The target is a GAF domain-containing protein.

Target sequence: MNTLLVKQLRALIQDESNLIANLSNVSALLNAHFNQINWVGFYLWDDQDQELVLAPFQGKVACNRIPMGRGVCGSALQQQQTLIVPDVHAFAGHIACDSASRSEIVVPIIIDGHPFGVLDIDAPVTDRFTPEDQALLEACIDELKNVI

Starting minibinder sequence: VLRAFSEKEQFYLQVLSIAARRKQRRNGGDNEEDDAVFAEVLAEATDVMQNTDDEEEIEEFVSELLDRLQ

Folding the sequences together gives this model.
């Protein structure tokens, strides 16, 4: 999949090796691309503390740390697959970091079988995210992996 | 006289600017001569965006220009 979004992402991260710079620009790109979202950003896996830790994002203040298997982010990382949550209030184990969020998509980032982090996007309406969004975001993450 | 660009159009120009700078670096250019390539890319994109309000046409052009800058 080589859409305009993927080409823009590649242009932003190509020839840049600093992770914080790349995650910052990817968060900004995705925030500009998707309508009707209220948060987009990353959590990175901390091997020492065995939890996800807040990384670059766009949106309001968020939870600093999320345990493996907890919330949508921790569940997606544990399952090693993208989760689309139509209604976060109906999600078992939901962690309410932002009360305005109603739906969510989380794409896990796995490097050589090991957890690296997640891409997390929230929307203030239910049912915001589709399988097409999943395919597009997974293509974006595949590109991001090339510079990690 | 130039029209104001939307936030989306401004974002396309920002990404194109970054892509153009990186292509110049890959070619090993000096900043002064490299500024001419950068200015040419922005002038081309600006001209297209000024002369059409068809979003699909703008997206196709930006996509093609990003391909040229890889």
């Amino acid at each position: 999949m080589n859409t305009l979004l993927v080409k823009q992402l590649r242009a932003l991260i190509q020839d840049e090796s600093n992770l914080i710079a790349n995650l910052s620009n990817v968060s900004a790109l995705l925030n500009a691309h998707f309508n009707q979202i209220n948060w987009v950003g990353f959590y990175l896996w901390d091997d020492q503390d065995q939890e996800l830790v807040l990384a670059p994002f766009q949106g309001k203040v968020a939870c600093n740390r999320i345990p493996m298997g907890r919330g949508v982010c921790g569940s997606a990382l544990q399952q090693q697959q993208t989760l689309i949550v139509p209604d976060v209030h109906a999600f078992a184990g939901h962690i309410a970091c932002d009360s305005a969020s109603r739906s969510e998509i989380v794409v896990p980032i796995i490097i050589d079988g090991h957890p690296f982090g997640v891409l997390d996007i929230d929307a203030p309406v239910t049912d915001r995210f589709t399988p097409e969004d999943q395919a597009l975001l997974e293509a974006c993450i595949d590109e991001l992996k090339n510079v990690i | 006289v130039l029209r104001a660009f939307s936030e989306k159009e401004q974002f396309y120009l920002q990404v194109l600017s970054i892509a153009a700078r990186r292509k110049q670096r890959r070619n090993g250019g000096d900043n002064e001569e490299d500024d001419a390539v950068f200015a040419e890319v922005l002038a081309e994109a600006t001209d297209v965006m000024q002369n059409t309000d068809d979003e699909e046409e703008i997206e196709e052009f930006v996509s093609e220009l990003l391909d040229r800058l890889q």

Every structure and binding outcome here is a prediction from a modeled interface, and none has been measured.

## Variant 1: Arg26→Asn and Ser63→Phe

In the starting design, binder Arg26 forms a salt bridge with target Asp15, and binder Ser63 hydrogen-bonds to target Lys7. Changing them to Asn and Phe yields a binder predicted to grip the target far less firmly.

The model cannot place this variant reliably. Asn lacks the charge for a salt bridge and Phe has no hydrogen-bonding group, so either edit could be responsible. The starting design remains the running best.

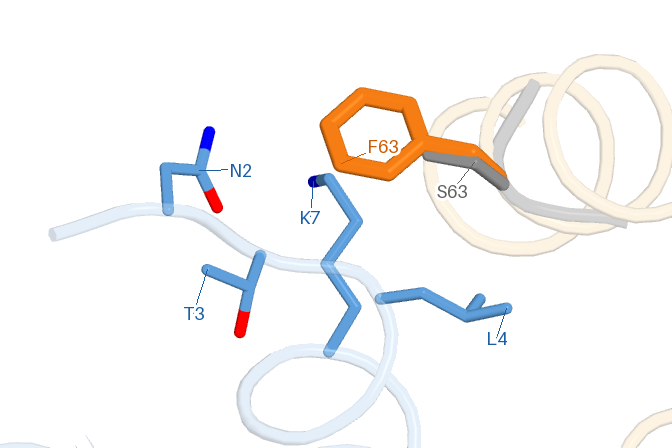
Ser63→Phe near target Asn2, Thr3, Leu4 and Lys7, with the old side chain gray, the new one orange and target residues blue. Dashes in these pictures mark polar contacts in a single prediction; a bond that most other predictions lack is treated as absent in the text.

## Variant 2: Arg22→Ser and Ser63→Trp

Binder Arg22 hydrogen-bonds to the backbone of target Ala11, Leu12 and Gln14, while Ser63 bonds to target Lys7. With Ser22 and Trp63 in place, predicted binding is much weaker than for the running best.

No dependable complex emerges, and both edits are dropped. Ser is probably too short to reach those backbone groups, and Trp may crowd Lys7.

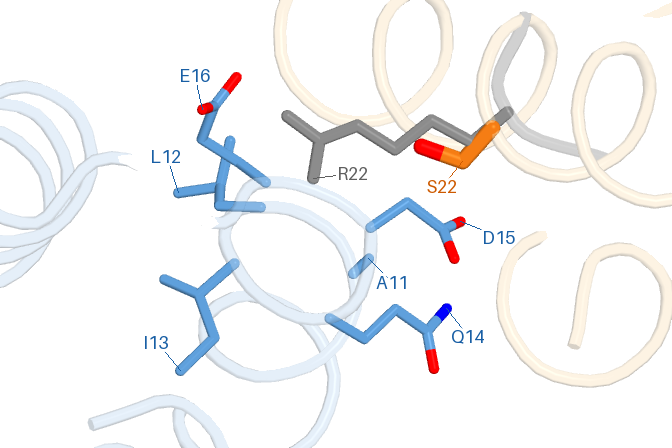
Arg22→Ser beside the target stretch from Ala11 to Glu16.

## Variant 3: Val62→Pro and Gln70→Ile

Binder Val62 rests against target Leu4, and the terminal Gln70 only grazes target Arg10. Predicted affinity for the Pro62, Ile70 variant goes down.

Ile70 meets target Ala11, but Pro62 has no lasting target contact. Binder Ser63 now touches Leu4, and Arg22 leans on Asp15 while losing its bond to the Gln14 backbone. Proline lacks a backbone NH and may distort the binder's third helix. Neither edit is kept.

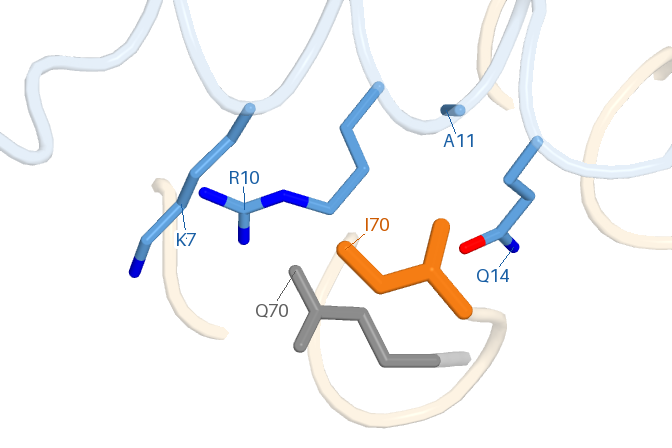
Gln70→Ile with target Lys7, Arg10, Ala11 and Gln14.

## Variant 4: Tyr12→Gln, Ala19→Met and Asp67→Pro

Binder Tyr12 covers target Leu4, Ala19 brushes target Ala11, and Asp67 forms a salt bridge with target Lys7. With Gln12, Met19 and Pro67 in place, the binder is predicted to underperform the running best by a wide margin.

Its position on the target is uncertain. Losing an aromatic ring, adding bulk and trading a helical acid for proline could each be costly. All three edits are discarded.

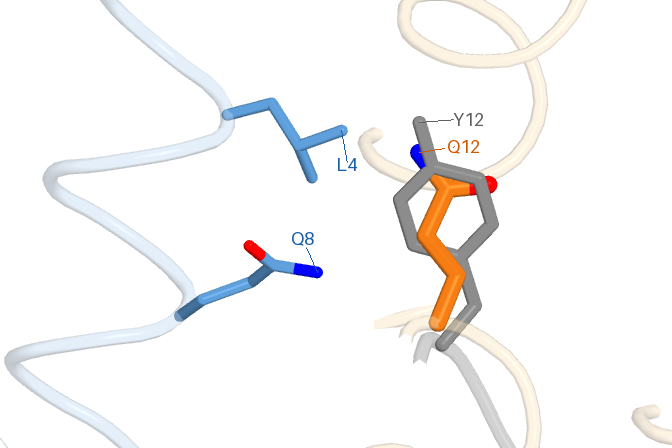
Tyr12→Gln next to target Leu4 and Gln8.

## Variant 5: Tyr12→Phe and Leu66→Phe

Binder Tyr12 lies against target Leu4, and Leu66 against target Lys7 and Gln8. Making both Phe yields a binder expected to hold the target less firmly than the running best.

Phe12 adds a contact with Gln8, and Phe66 spreads onto Leu4 and Ala11, yet binder Arg22 again loses its bond to the Gln14 backbone. The extra bulk may shift the binder enough to offset the wider packing. The edits are set aside.

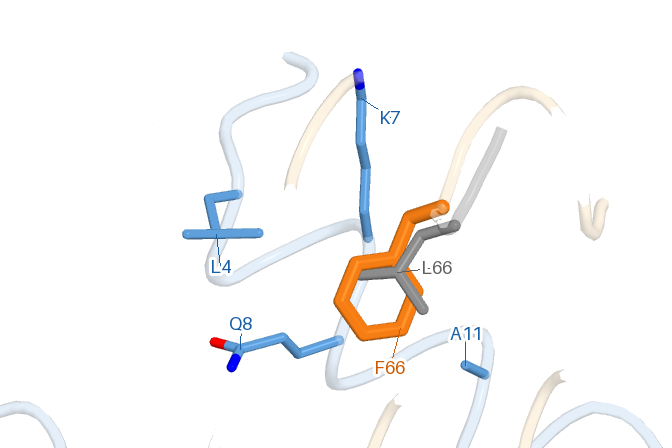
Leu66→Phe among target Leu4, Lys7, Gln8 and Ala11.

## Variant 6: Phe11→Leu and Arg26→Ile

Binder Phe11 sits on target Leu29 and Ala32, and Arg26 pairs with target Asp15. With Leu11 and Ile26 in place, modeled binding is far weaker than for the running best.

No trustworthy binding arrangement is found, and neither edit stays. Both replacements of Arg26 have now accompanied a large drop, suggesting that its charge matters, though neither was tested alone.

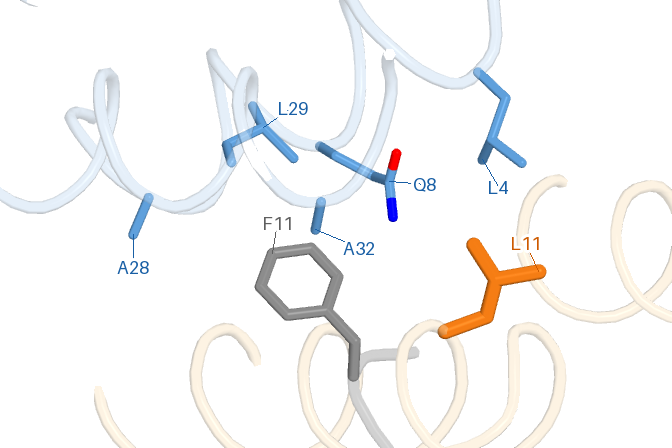
Phe11→Leu, overlaid on the earlier design's pose, with target Leu4, Gln8, Ala28, Leu29 and Ala32.

## Variant 7: Glu59→Ala

Binder Glu59 packs against target Leu4. Predicted affinity for the Ala59 variant stays about the same.

Ala hardly reaches Leu4, so this contact seems to contribute little, as might be expected of a charged side chain beside a hydrocarbon. The running best keeps Glu59.

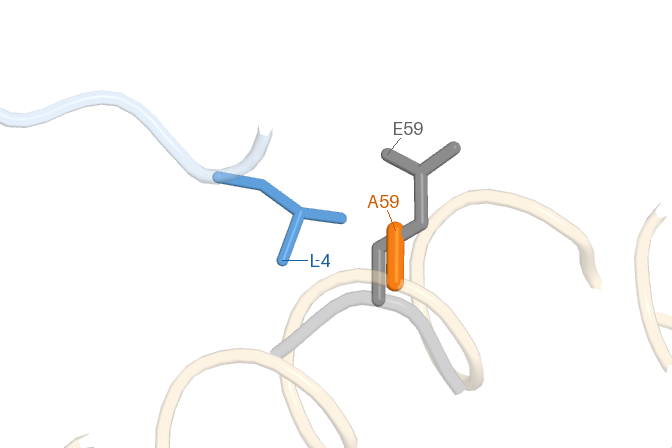
Glu59→Ala beside target Leu4.

## Variant 8: Leu66→Ile and Gln70→Leu

Binder Leu66 contacts target Lys7 and Gln8, while Gln70 skims target Arg10. With Ile66 and Leu70 in place, the binder roughly matches the running best in predicted binding.

Ile66 keeps the same partners, Leu70 settles on target Arg10 and Ala11, and binder Arg26 gains a hydrogen bond to target Gln14. Position 66 appears to accept a similarly sized aliphatic group, but the added contacts bring no clear benefit. Neither edit is adopted.

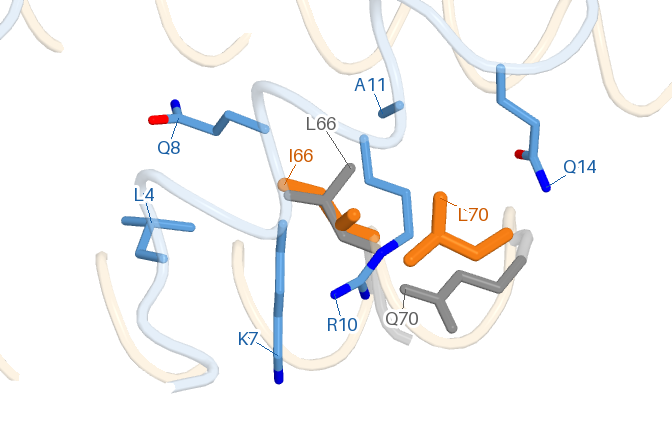
Leu66→Ile and Gln70→Leu with target Leu4, Lys7, Gln8, Arg10, Ala11 and Gln14.

## Variant 9: Phe11→Tyr and Asp67→Thr

Binder Phe11 touches target Leu29 and Ala32, and Asp67 makes its salt bridge to target Lys7. Substituting Tyr and Thr yields a binder predicted to grip less firmly than the running best.

Tyr11 additionally reaches target Ala28, but Thr67 offers Lys7 only a neutral hydrogen bond. Binder Arg22 picks up Asp15 and lets go of the Gln14 backbone. The lost charge pair is a plausible cause, and both edits are left behind.

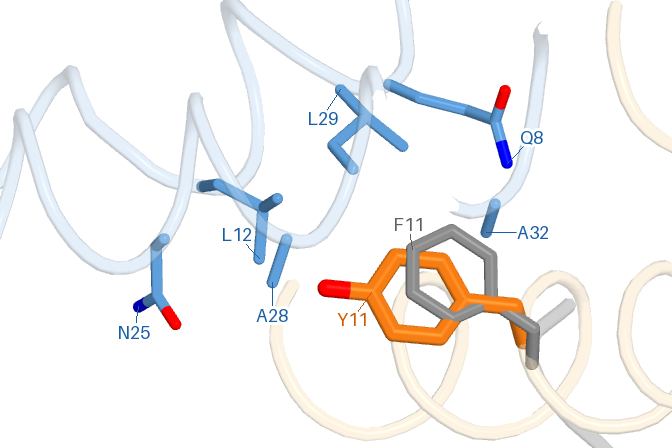
Phe11→Tyr near target Ala28, Leu29 and Ala32.

## Variant 10: Phe11→Trp, Val62→Pro and Leu66→Gln

Binder Phe11 contacts target Leu29 and Ala32, Val62 contacts Leu4, and Leu66 contacts Lys7 and Gln8. With Trp11, Pro62 and Gln66 in place, binding is predicted to be much weaker than for the running best.

The model settles on no reliable placement. Proline and a polar Gln may together spoil the third helix's nonpolar face, while the part played by Trp is unknown. None is retained.

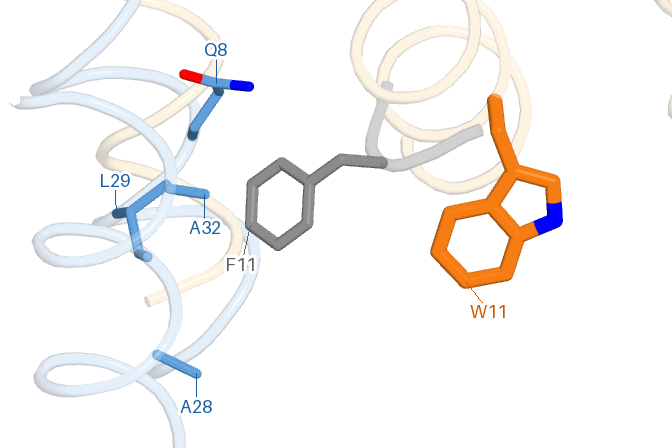
Phe11→Trp, superimposed on the earlier design's pose, with target Gln8, Ala28, Leu29 and Ala32.

## Variant 11: Glu59→Ile and Ser63→Tyr

Binder Glu59 lies against target Leu4, and Ser63 hydrogen-bonds to target Lys7. Predicted affinity for the Ile59, Tyr63 variant falls steeply.

The bound arrangement is again uncertain, and the edits are dropped. Phe, Trp and Tyr at position 63 have all accompanied large losses, so there is probably no room for a ring, although each came with another edit.

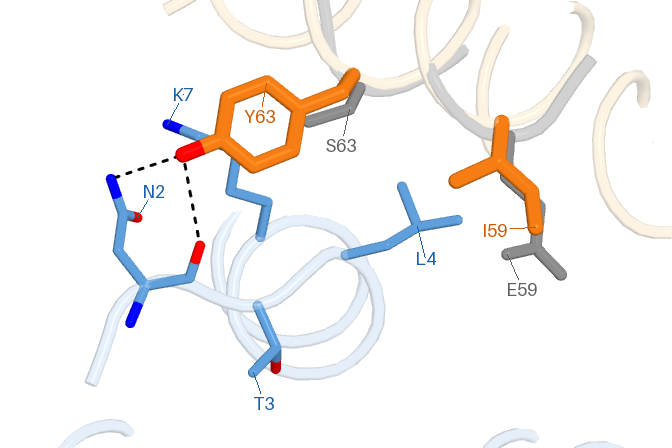
Ser63→Tyr and Glu59→Ile near target Asn2, Thr3, Leu4 and Lys7.

## Variant 12: Phe11→Arg and Met49→Phe

Binder Phe11 rests on target Leu29 and Ala32, while Met49, in the second helix, has no consistent target contact. With Arg11 and Phe49 in place, the binder is predicted to outperform the running best.

Arg11 keeps only the Ala32 contact, and Phe49 stays off the interface, so the contacts do not explain the gain. Arg may suit a partly exposed position, or Phe49 may steady the binder's fold. Both edits enter the new running best.

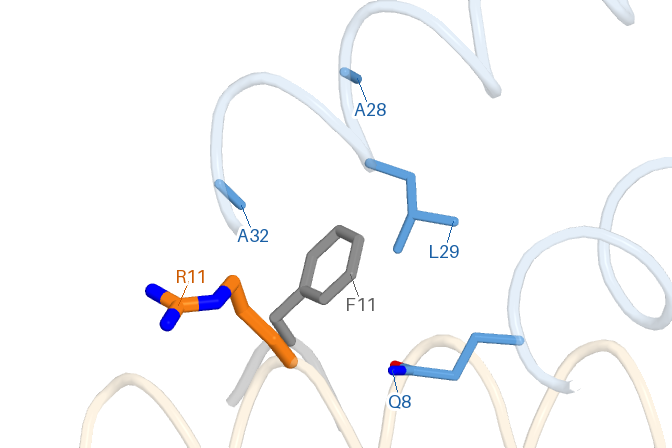
Phe11→Arg with target Gln8, Ala28, Leu29 and Ala32.

## Variant 13: Ile18→Tyr

Binder Ile18 makes only glancing contact with target Ala11 and Leu12. Changing it to Tyr yields a binder expected to grip less firmly than the running best.

Tyr18 packs against both and hydrogen-bonds to the Leu12 backbone, while binder Arg22 loses its own bond there and forms a salt bridge with Asp15. Binder Tyr12 also loses a contact it makes with target Gln8 in the running best. Tyr18 seems to compete with Arg22 for the same site, so Ile18 stays.

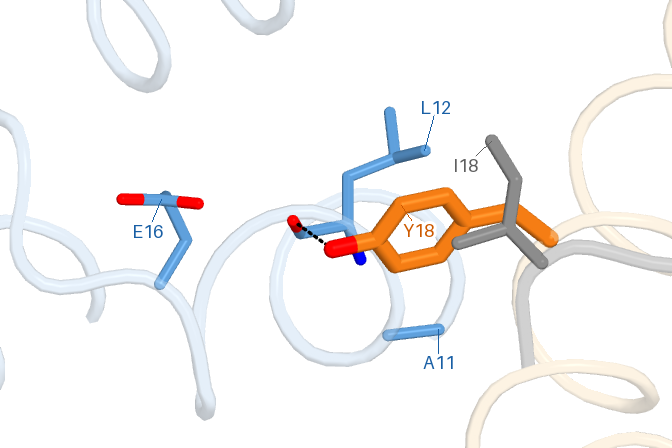
Ile18→Tyr beside target Ala11, Leu12 and Glu16.

## Variant 14: Arg22→Lys

In the running best, binder Arg22 bonds to the backbone of target Ala11, Leu12 and Gln14 and touches Asp15. With Lys22 in place, predicted binding is stronger.

Lys22 keeps those backbone bonds and packs against Gln14 instead of Asp15, and binder Ile18 now rests on Leu12. A target helix ends here, leaving carbonyl oxygens that welcome a positive charge. The compact ammonium tip of Lys may fit among them better than the broad tip of Arg. The edit is carried forward.

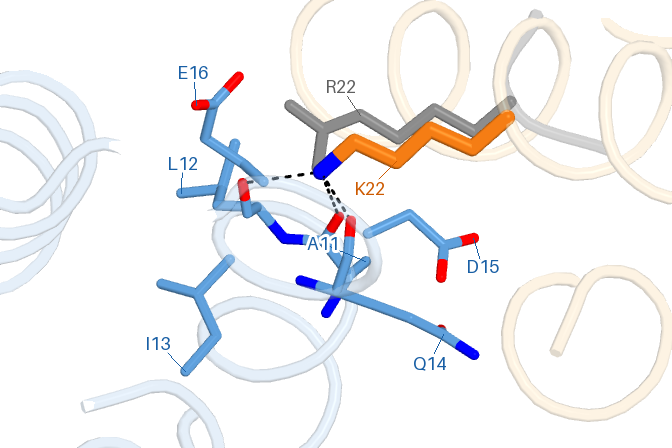
Arg22→Lys with target Ala11, Leu12, Ile13, Gln14, Asp15 and Glu16.

## Variant 15: Val15→Ile, Val37→Leu and Gln70→Asn

Binder Val15 packs against target Gln8 and Leu12, Val37 makes no stable target contact, and Gln70 grazes target Arg10 and Gln14. Predicted affinity for the Ile15, Leu37, Asn70 variant goes up.

Ile15 keeps the same partners, Leu37 remains off the interface, and binder Ile18 loses its packing on Leu12. Asn70 hydrogen-bonds to Gln14 and the Lys7 backbone while resting on Arg10 and Ala11. These bonds may anchor the binder's tail, and Ile15 may fill its space better, but the contributions cannot be separated. All three edits join the running best.

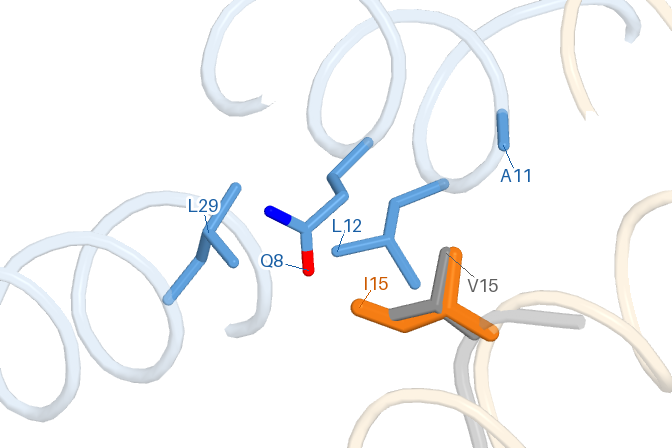
Val15→Ile among target Gln8, Ala11, Leu12 and Leu29.

## Variant 16: Phe38→Gln and Glu59→Asp

Binder Phe38, in the second helix, has no persistent target contact, and Glu59 touches target Leu4. With Gln38 and Asp59 in place, the binder is predicted to outperform the running best.

Asp59 still touches Leu4 and Gln38 stays clear of the target, leaving the gain unexplained by contacts. Both edits are kept.

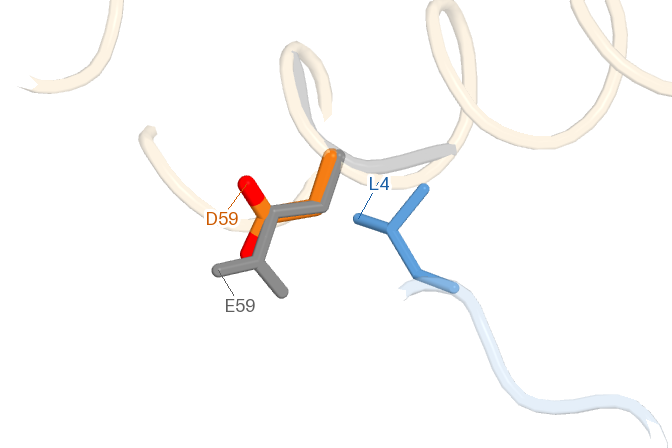
Glu59→Asp next to target Leu4.

## What the predictions favor

The overall best is variant 16, predicted to bind far better than the starting design, with a confidently modeled interface. It carries Phe11→Arg, Val15→Ile, Arg22→Lys, Val37→Leu, Phe38→Gln, Met49→Phe, Glu59→Asp and Gln70→Asn.

Final sequence: VLRAFSEKEQRYLQILSIAARKKQRRNGGDNEEDDALQAEVLAEATDVFQNTDDEEEIDEFVSELLDRLN

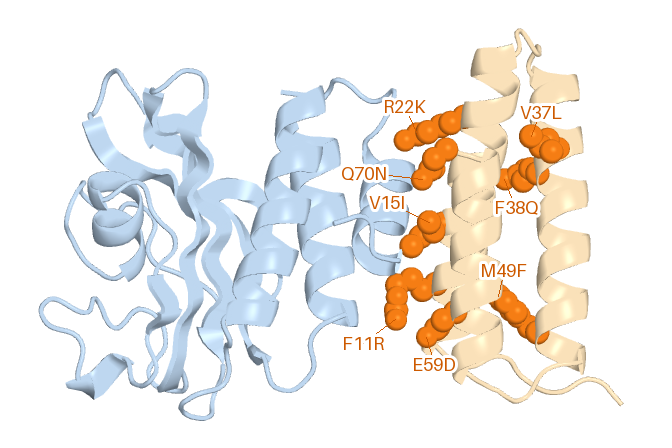
The whole final complex, with the target pale blue, the binder pale orange and side chains that differ from the start as orange spheres.

The predictions favor a binder whose first and third helices clasp the target's stretch from Leu4 to Asp15. Binder Tyr12, Ile15, Val62 and Leu66 supply aromatic and aliphatic packing over target Leu4, Lys7, Gln8 and Leu12. At binder position 22, a long, positive side chain suits the target backbone at Ala11, Leu12 and Gln14, and Lys's advantage over Arg is the only gain traced to a single edit.

Around this core, the favored design pairs binder Arg26 with target Asp15, and surrounds target Lys7 with a small polar Ser63, an acidic Asp67 and a backbone bond from Asn70. Binder position 59 is more forgiving, and position 11 need not be aromatic.

Although most of the evidence comes from combined edits, the predictions argue against rings at binder position 63, proline in the third helix and removal of either salt bridge. They also disfavor added bulk, such as Tyr18, that wins contacts while costing position 22 a bond to the target backbone.